# Side-chain recognition between a minibinder and a Shouchella phosphoesterase-domain protein

The target was a calcineurin-like phosphoesterase domain-containing protein from Shouchella, and the chain studied may represent a single domain of it. Its binding site combined a largely nonpolar helix near the N-terminus, a loop rich in hydrophobic residues, and a cluster of arginines.

Target sequence: MTRSLMEMWKFWIKTAVAFAGGALAMHMVRQAQENNVRFHTFSSAKIPTKVDPIELLFISDIHRRRIADEILDMARERCDAVLIGGDLTERAAPKARTEENLQKLVELAPVYFVRGNNDDEVDQQWLAASLHKYGVSYLDNKRTTITIKETPVTIIGLSDRDYSEEELDKLFADKQDTYTIVLCHYPNVSHSLHGRDVDVMLCGHTHGGQIRVFGFGLEKKGGLVQEGGFLKLVSNGYGTTSVPLRLGAAPEVHAITIKPSTAKVEE

Starting minibinder, 81 residues: MSIKEALEELISYFGKKDPEIVKIIKKAKNSSFSDFFELLFKLMRKVVDDDINDEKVQDALYQLFFYFFFAYVFNDDFLDN

A model of the two together, with the target as the first chain:
């Protein structure tokens, strides 16, 4: 007998492993192609009861990915502003891809942008020129207050990984008591915002670990938590970094509705 | 779908759209496992980044993944034969 039972068993194990590997890899590609929209409703006493709720699109970590028409169609008639949470682009991204994505987003609503770590690695003159060309508001350590549906909303864009109290004192100096959104690529900056007048912080960067095995990944999965007196939303992001694969951390964008809160009745 | 048919479908889809990837596909047709891995990585990158949902491209990618894992696990030179 020229073939052992062990050699026959090895053949079938190798075959099963090869099939499982191919199927898993294809599943991970398909997951990376998903167009998930996460819906959030935030309530605040800072929103007048007589006006329609504020509708925002938050998207982070686009990198090289084309924004699908499905997402644009969902947002087209409901969007008051678009917030880009960094990593709009990356070094290997075709410039035309980034410009196509910007054009699509500005057709929805006014667009506000903070840079992420991958945006820092591209041609800064090109990036600045593209943001200007499409009328995107670049919030590079800046505060702006806009009016949405007769409601003042403050957006503070934070571009860095670390902030001193002095830097934050300047950004929050003389701030009106408006609904306040912090847009920052880096979730850990939230620790510096404790005790500041912030209603919600919108973040990216982690990709939810991008590839998770049995619920474990190199980074925490994204989500919404209460922290330091404000809500913090960490997106899994829309694109991918390093490899074009996702497992257990599906790509996403966020449709955010901000509406008046119901005052509690005392007594 | 065979590996040869998968590569031909990819050449047909990318044609003049992306001459660079067509060059990589043709290189992988005639050479080493490392050239095939380069194709596979660049192809999955384009499928995800460009949101390519064409059924024949998806099937071709699926066949390339299976060929890759079979070649790796069985230590075969999958493009020399």

At the start, the binder's fourth helix lay along the target helix from Phe11 to Gln33. Its third helix met the target's Thr240–Leu245 loop and reached target Arg64, Arg66 and Arg97.

All structures here were computed, so every effect on binding is a prediction rather than a measurement. Each variant was made from, and compared with, the best design so far, called the template.

## Met44Ala

Carrying Met44Ala, the binder formed a predicted interaction that roughly matched the template's. Met44, in the third helix, had rested against target Pro244 and Leu245, whereas alanine only grazed Val29 and Pro244. The long side chain apparently gave little net benefit in this setting. The template stayed unchanged.

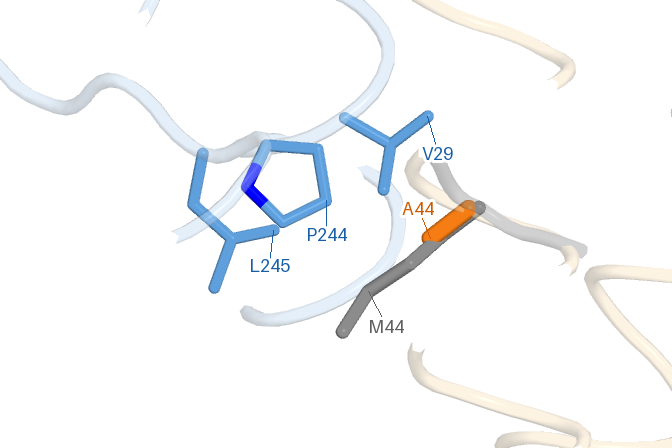
Met44Ala beside target Val29, Pro244 and Leu245, with the old side chain in gray, the new one in orange and target residues in blue. Each close-up shows one of several predicted models, with close polar atoms joined by dashes; the discussion ignores those that don't recur across predictions.

## Phe41Met

The computed verdict on Phe41Met was beneficial. In the third helix, Phe41 had packed against target Val243 and Pro244, while methionine merely brushed Val243. Elsewhere, binder Tyr62 gained packing against target Phe19 and a hydrogen bond to its backbone, and binder Phe70 reached target Phe11. Exchanging a rigid ring for a flexible chain may have let the neighboring helix settle more favorably. This variant became the template.

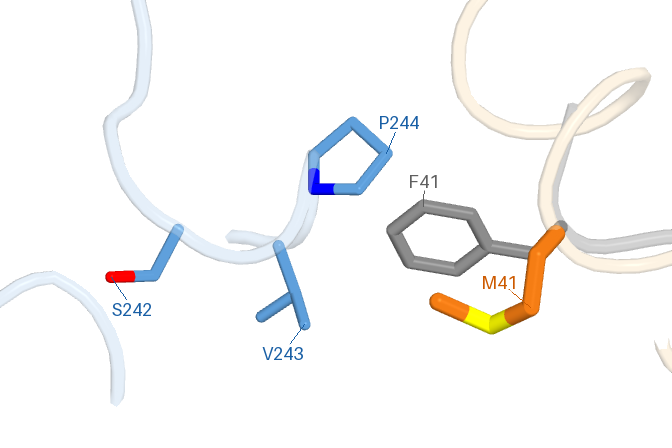
Phe41Met beside target Ser242, Val243 and Pro244.

## Asp51Tyr + Gln58Glu + Phe65Tyr + Phe69Thr

When Asp51Tyr + Gln58Glu + Phe65Tyr + Phe69Thr was introduced, predicted affinity fell sharply. In the binder's loop, Tyr51 packed against target Gln33 and hydrogen-bonded to Asn35, both of which aspartate had scarcely reached. Binder Glu58 exchanged glutamine's hydrogen bonds to target Arg30 and Gln33 for a salt bridge with Arg30.

Farther along the fourth helix, residue 65 moved from target Ala25, Met26 and Val29 to Gly21 and Gly22. Binder Phe69 had covered those glycines, but threonine retained only target Ala18. Lost nonpolar packing plausibly outweighed the new polar contacts, although this variant could not separate the substitutions. None was kept.

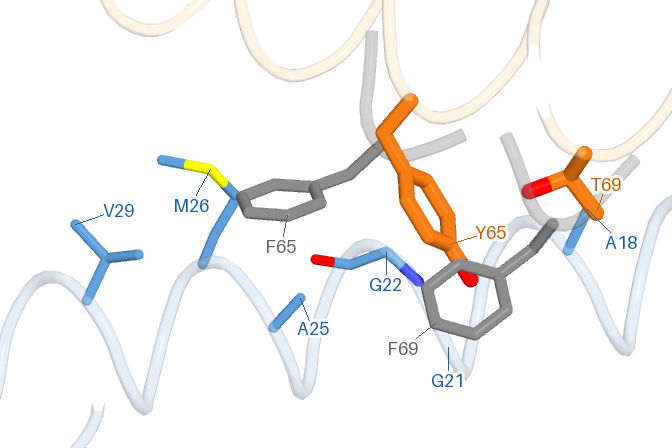
Phe65Tyr and Phe69Thr with target Ala18, Gly21, Gly22, Ala25, Met26 and Val29.

## Val47Tyr

The Val47Tyr variant showed much poorer predicted binding. This third-helix position kept its backbone hydrogen bond to target Gln33, and the ring added packing against Met26, Val29 and Gln33. However, binder Val48 lost its packing against Gln33, binder Gln58 its hydrogen bond to the same residue, and binder Leu61 its packing against Val29. The tyrosine seemed to gain its contacts by displacing well-seated neighbors. Valine was retained.

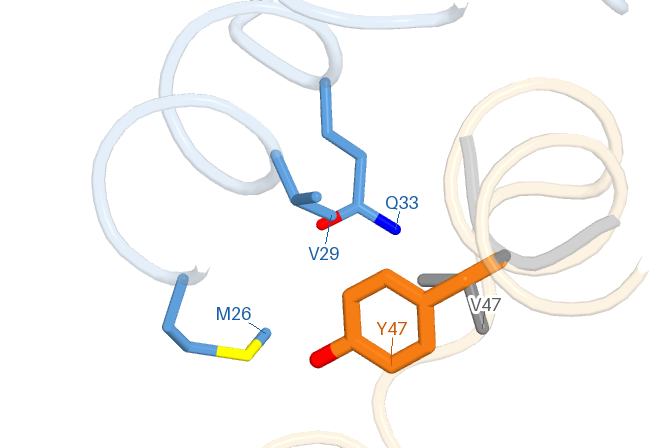
Val47Tyr with target Met26, Val29 and Gln33.

## Asp35Glu + Asn53Arg + Tyr62Gly + Val73Leu

Asp35Glu + Asn53Arg + Tyr62Gly + Val73Leu was predicted to favor complex formation. Binder residue 35 made no lasting target contact in either form. In the loop, Asn53 had only skimmed target Gln33, whereas arginine packed against it and hydrogen-bonded to its backbone, despite approaching the like charge of target Arg65. In the fourth helix, Leu73 turned valine's marginal contact with target Val17 into packing against Lys14, Val17 and Ala18, and its backbone hydrogen-bonded to Lys14.

Binder Gly62 gave up tyrosine's hydrogen bond to target Phe19 and its packing against Phe19, Gly22, Ala23 and Met26. Binder Phe70 also lost packing against target Phe11 and Thr15. The gains at positions 53 and 73 may have compensated, but no substitution could be credited alone. All four entered the template.

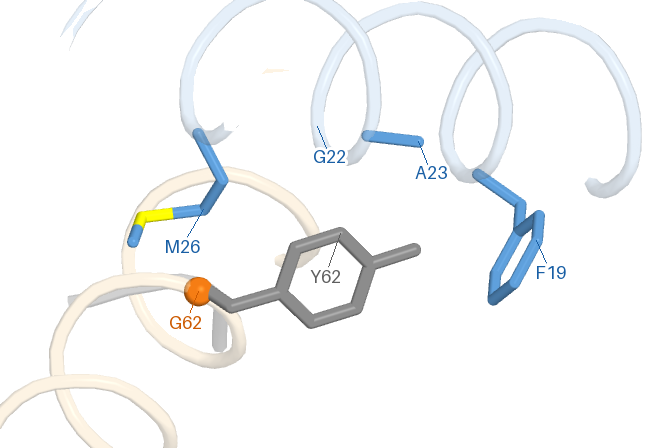
Tyr62Gly with target Phe19, Gly22, Ala23 and Met26.

## Val48Trp

Under Val48Trp, modeled binding was far worse. Val48, in the third helix, had fitted among target Val29, Ala32, Gln33 and Pro244, where helix and loop met. Tryptophan left Val29 and extended to target Arg65, Gly239 and Thr240. Binder Asp49 lost its packing against target Arg64 and its backbone hydrogen bond with Arg66, while binder Met41 came away from target Val243. The indole was probably too large for this junction, and valine stayed.

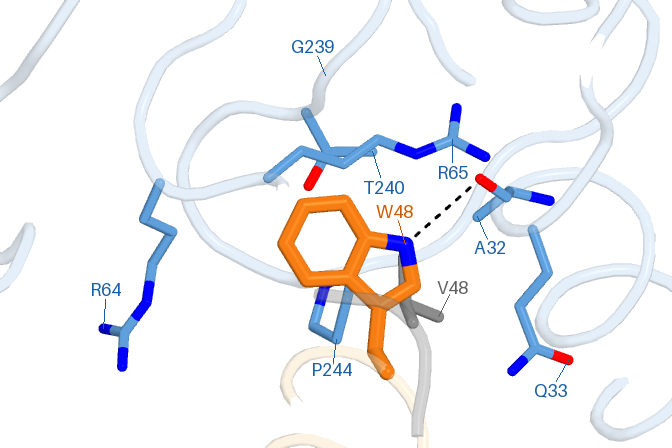
Val48Trp among target Ala32, Gln33, Arg64, Arg65, Gly239, Thr240 and Pro244.

## Asp51Phe + Arg53Phe + Phe65His + Phe74Asn

Carrying Asp51Phe + Arg53Phe + Phe65His + Phe74Asn, the binder was predicted to interact far more weakly than the template. It could not be placed reliably on the target, so its new contacts were unknown. In the template's loop, Asp51 had formed a salt bridge with target Arg66, and Arg53 had engaged target Gln33. Binder Phe65 and Phe74 had both lain against the target helix. Removing loop charges while making the helix face more polar may have mismatched both regions. The variant was discarded.

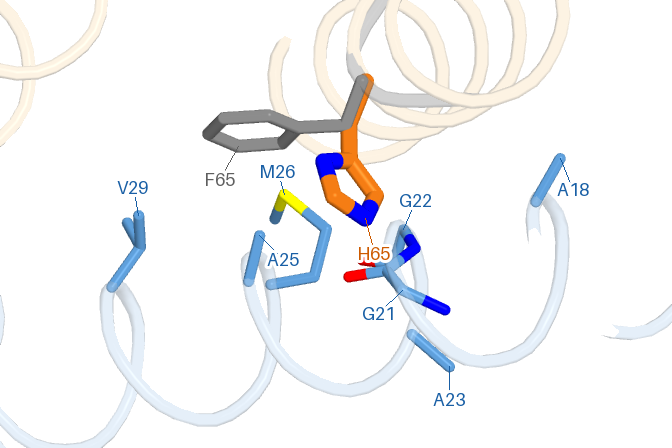
Phe65His, with the variant laid onto the template's pose, beside target Ala18, Gly21, Gly22, Ala23, Ala25, Met26 and Val29.

## Asp50Ile

The computed verdict on Asp50Ile was strongly detrimental. At the end of the third helix, Asp50 had made a salt bridge with target Arg97 and a backbone hydrogen bond to target Arg66. No dependable bound arrangement emerged for the variant. Isoleucine cannot pair with a positive charge, so the missing salt bridge was a reasonable, though unconfirmed, explanation. Aspartate remained.

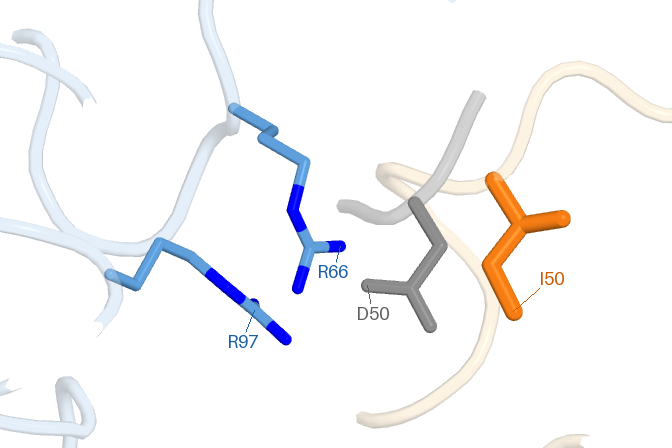
Asp50Ile with target Arg66 and Arg97.

## Phe74Trp

When Phe74Trp was put into the binder, predicted affinity fell. Phe74, at the far end of the fourth helix, had contacted target Phe11 and Lys14, but tryptophan kept only Phe11. Binder Phe70 gained packing against target Phe11 and Thr15 without rescuing the variant. The larger ring may have been awkward to accommodate, and it was not adopted.

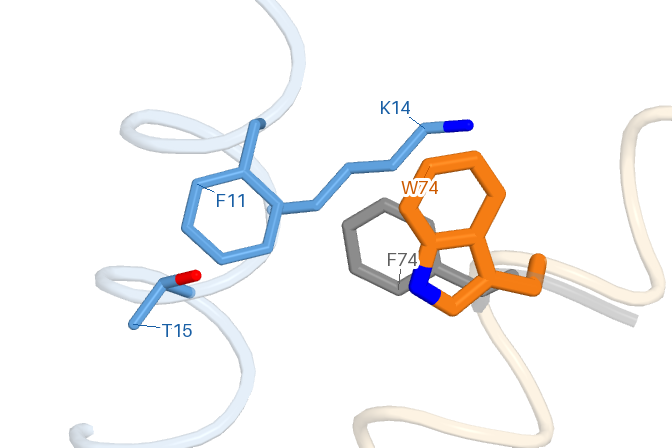
Phe74Trp with target Phe11, Lys14 and Thr15.

## Phe65Tyr

The Phe65Tyr variant showed much poorer computed binding. Binder Phe65 had covered target Ala25, Met26 and Val29, and tyrosine lost the Val29 contact. The added hydroxyl probably suited this nonpolar patch badly, since burying a polar group without a partner costs energy. This substitution could also have contributed to the decline of the earlier combination containing it. The template kept phenylalanine.

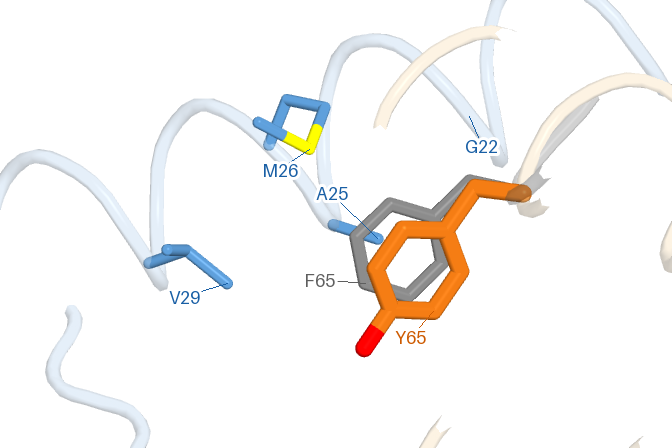
Phe65Tyr with target Gly22, Ala25, Met26 and Val29.

## Phe74Asn

Phe74Asn was predicted to leave complex formation essentially unaffected. Asparagine surrendered the ring's packing against target Phe11 and barely reached Lys14, while binder Phe70 again picked up target Phe11 and Thr15. Position 74 thus seemed to tolerate losing its ring better than enlarging it. The result also suggested that the earlier combination containing Phe74Asn had suffered mainly from its other substitutions. The template was unchanged.

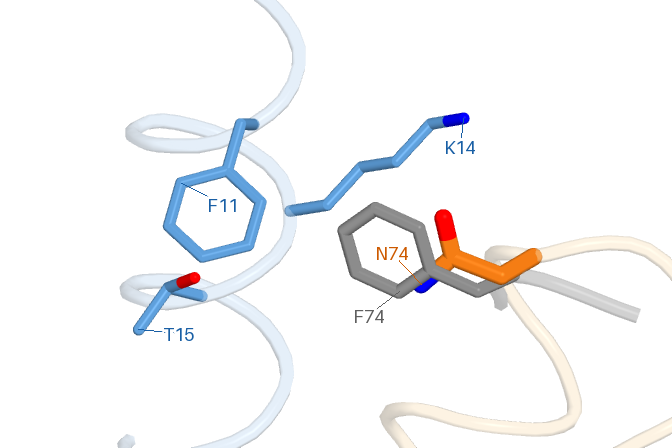
Phe74Asn with target Phe11, Lys14 and Thr15.

## Met44Ala in the revised template

Under Met44Ala, predicted binding was now better. In this template, Met44 had packed against target Val29 and Leu245, and alanine again only grazed Val29 and Pro244. Binder Asp49 gained packing against target Arg65, and binder Phe70 against target Phe11, so the smaller residue may have allowed closer seating elsewhere. The same substitution had been neutral in the starting design, indicating that its value depended on the surrounding sequence. It was carried forward.

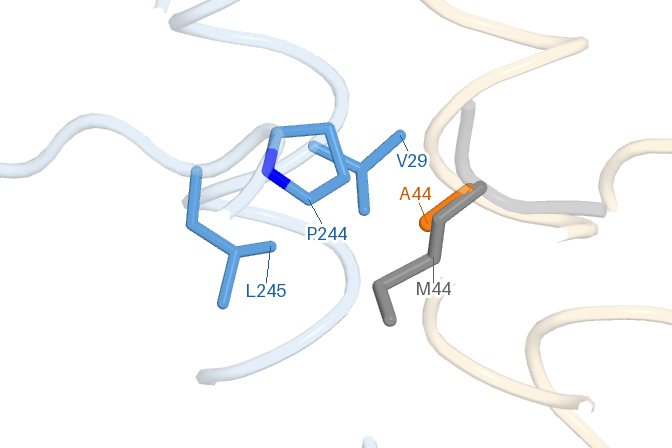
Met44Ala with target Val29, Pro244 and Leu245.

## Ala44Gln + Asp49Glu + Arg53Glu + Asp76Arg

Carrying Ala44Gln + Asp49Glu + Arg53Glu + Asp76Arg, the binder formed a far weaker modeled interaction than the template. Gln44 packed against target Val29 and Pro244 and hydrogen-bonded to their backbones and to Gln33. Binder Glu49 preserved the salt bridge with target Arg64. Binder Glu53 left target Gln33 for a hydrogen bond to Asn35 and approached the like charge of target Glu70. Binder residue 76 had no stable contact before or after.

Nearby, binder Arg45 and Val47 lost their hydrogen bonds to target Thr240 and Gln33, respectively, and binder Val48 lost its packing against target Val29. The new contacts apparently did not repay the disruption, though the cause could not be assigned to one substitution. The variant was set aside.

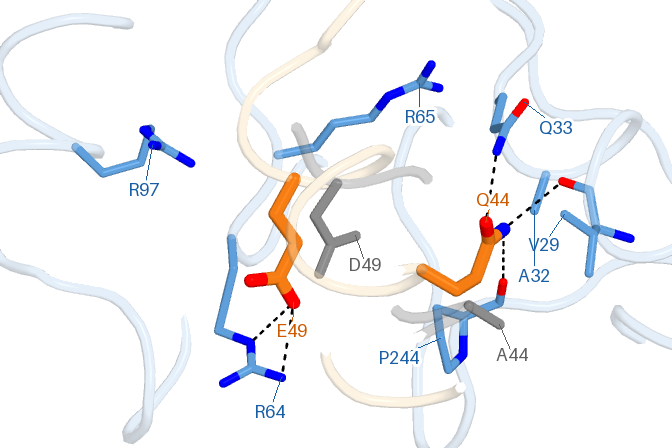
Asp49Glu and Ala44Gln with target Val29, Ala32, Gln33, Arg64, Arg65, Arg97 and Pro244.

## Asp49Glu

The computed verdict on Asp49Glu alone was detrimental. Glutamate retained this third-helix position's salt bridge with target Arg64, its packing against Arg64 and Arg65, and its backbone hydrogen bonds to Arg66 and Arg97. Yet binder Arg45 again lost its hydrogen bond to target Thr240. One extra methylene may have shifted the local network even with the charge conserved. The decline was smaller than in the preceding combination, and aspartate was kept.

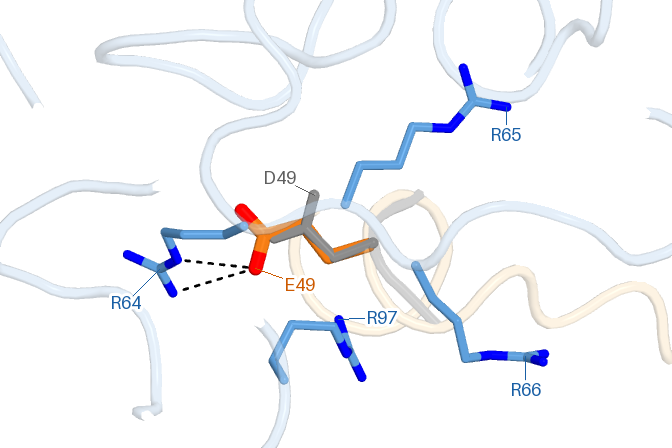
Asp49Glu with target Arg64, Arg65, Arg66 and Arg97.

## Ser34Lys

When Ser34Lys was introduced, predicted affinity held about level. Neither side chain at this third-helix position made persistent contact with the target, which probably explained why the added length and charge mattered little. Serine stayed.

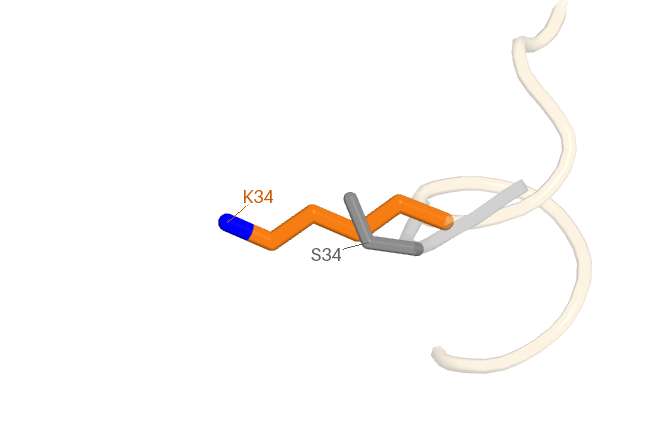
Ser34Lys, with no target residue near enough to be drawn.

## The resulting design

The best design carried Asp35Glu + Phe41Met + Met44Ala + Asn53Arg + Tyr62Gly + Val73Leu. Its predicted binding was far better than that of the starting design, and its interface was modeled with confidence.

Final sequence: MSIKEALEELISYFGKKDPEIVKIIKKAKNSSFSEFFELLMKLARKVVDDDIRDEKVQDALGQLFFYFFFAYLFNDDFLDN

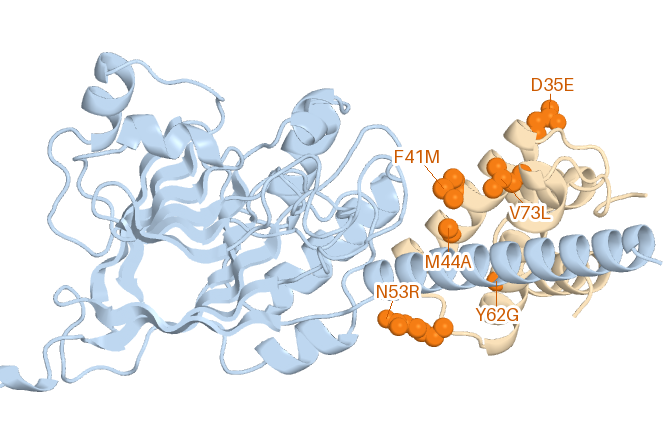
The whole final complex, with the target in pale blue, the binder in pale orange and side chains that differ from the start as orange spheres.

## What the target wants from a binder

Along the target helix, the predictions favored a nonpolar binder face, with Phe65 against target Ala25, Met26 and Val29, accompanied by binder Leu61, Phe66, Phe69 and Phe70. At the arginine cluster they favored short acidic side chains, with binder Asp49 pairing with target Arg64 and binder Asp50 with target Arg97. Binder Arg45 linked this region to target Thr240.

Between these regions, modest size was preferred on the binder: valine at 47 and 48, flexible methionine at 41 and, in the later background, alanine at 44. Binder Glu35, Arg53, Gly62 and Leu73 were supported only as a group, while Lys34 and Asn74 were tolerated.

The predictions argued against large aromatic rings at binder positions 47 and 48, tryptophan at 74, a hydroxyl on the ring at 65, a longer acid at 49 and a hydrophobic replacement at 50. They generally favored preserving the network around target Val29, Gln33 and the arginines over adding contacts that displaced it.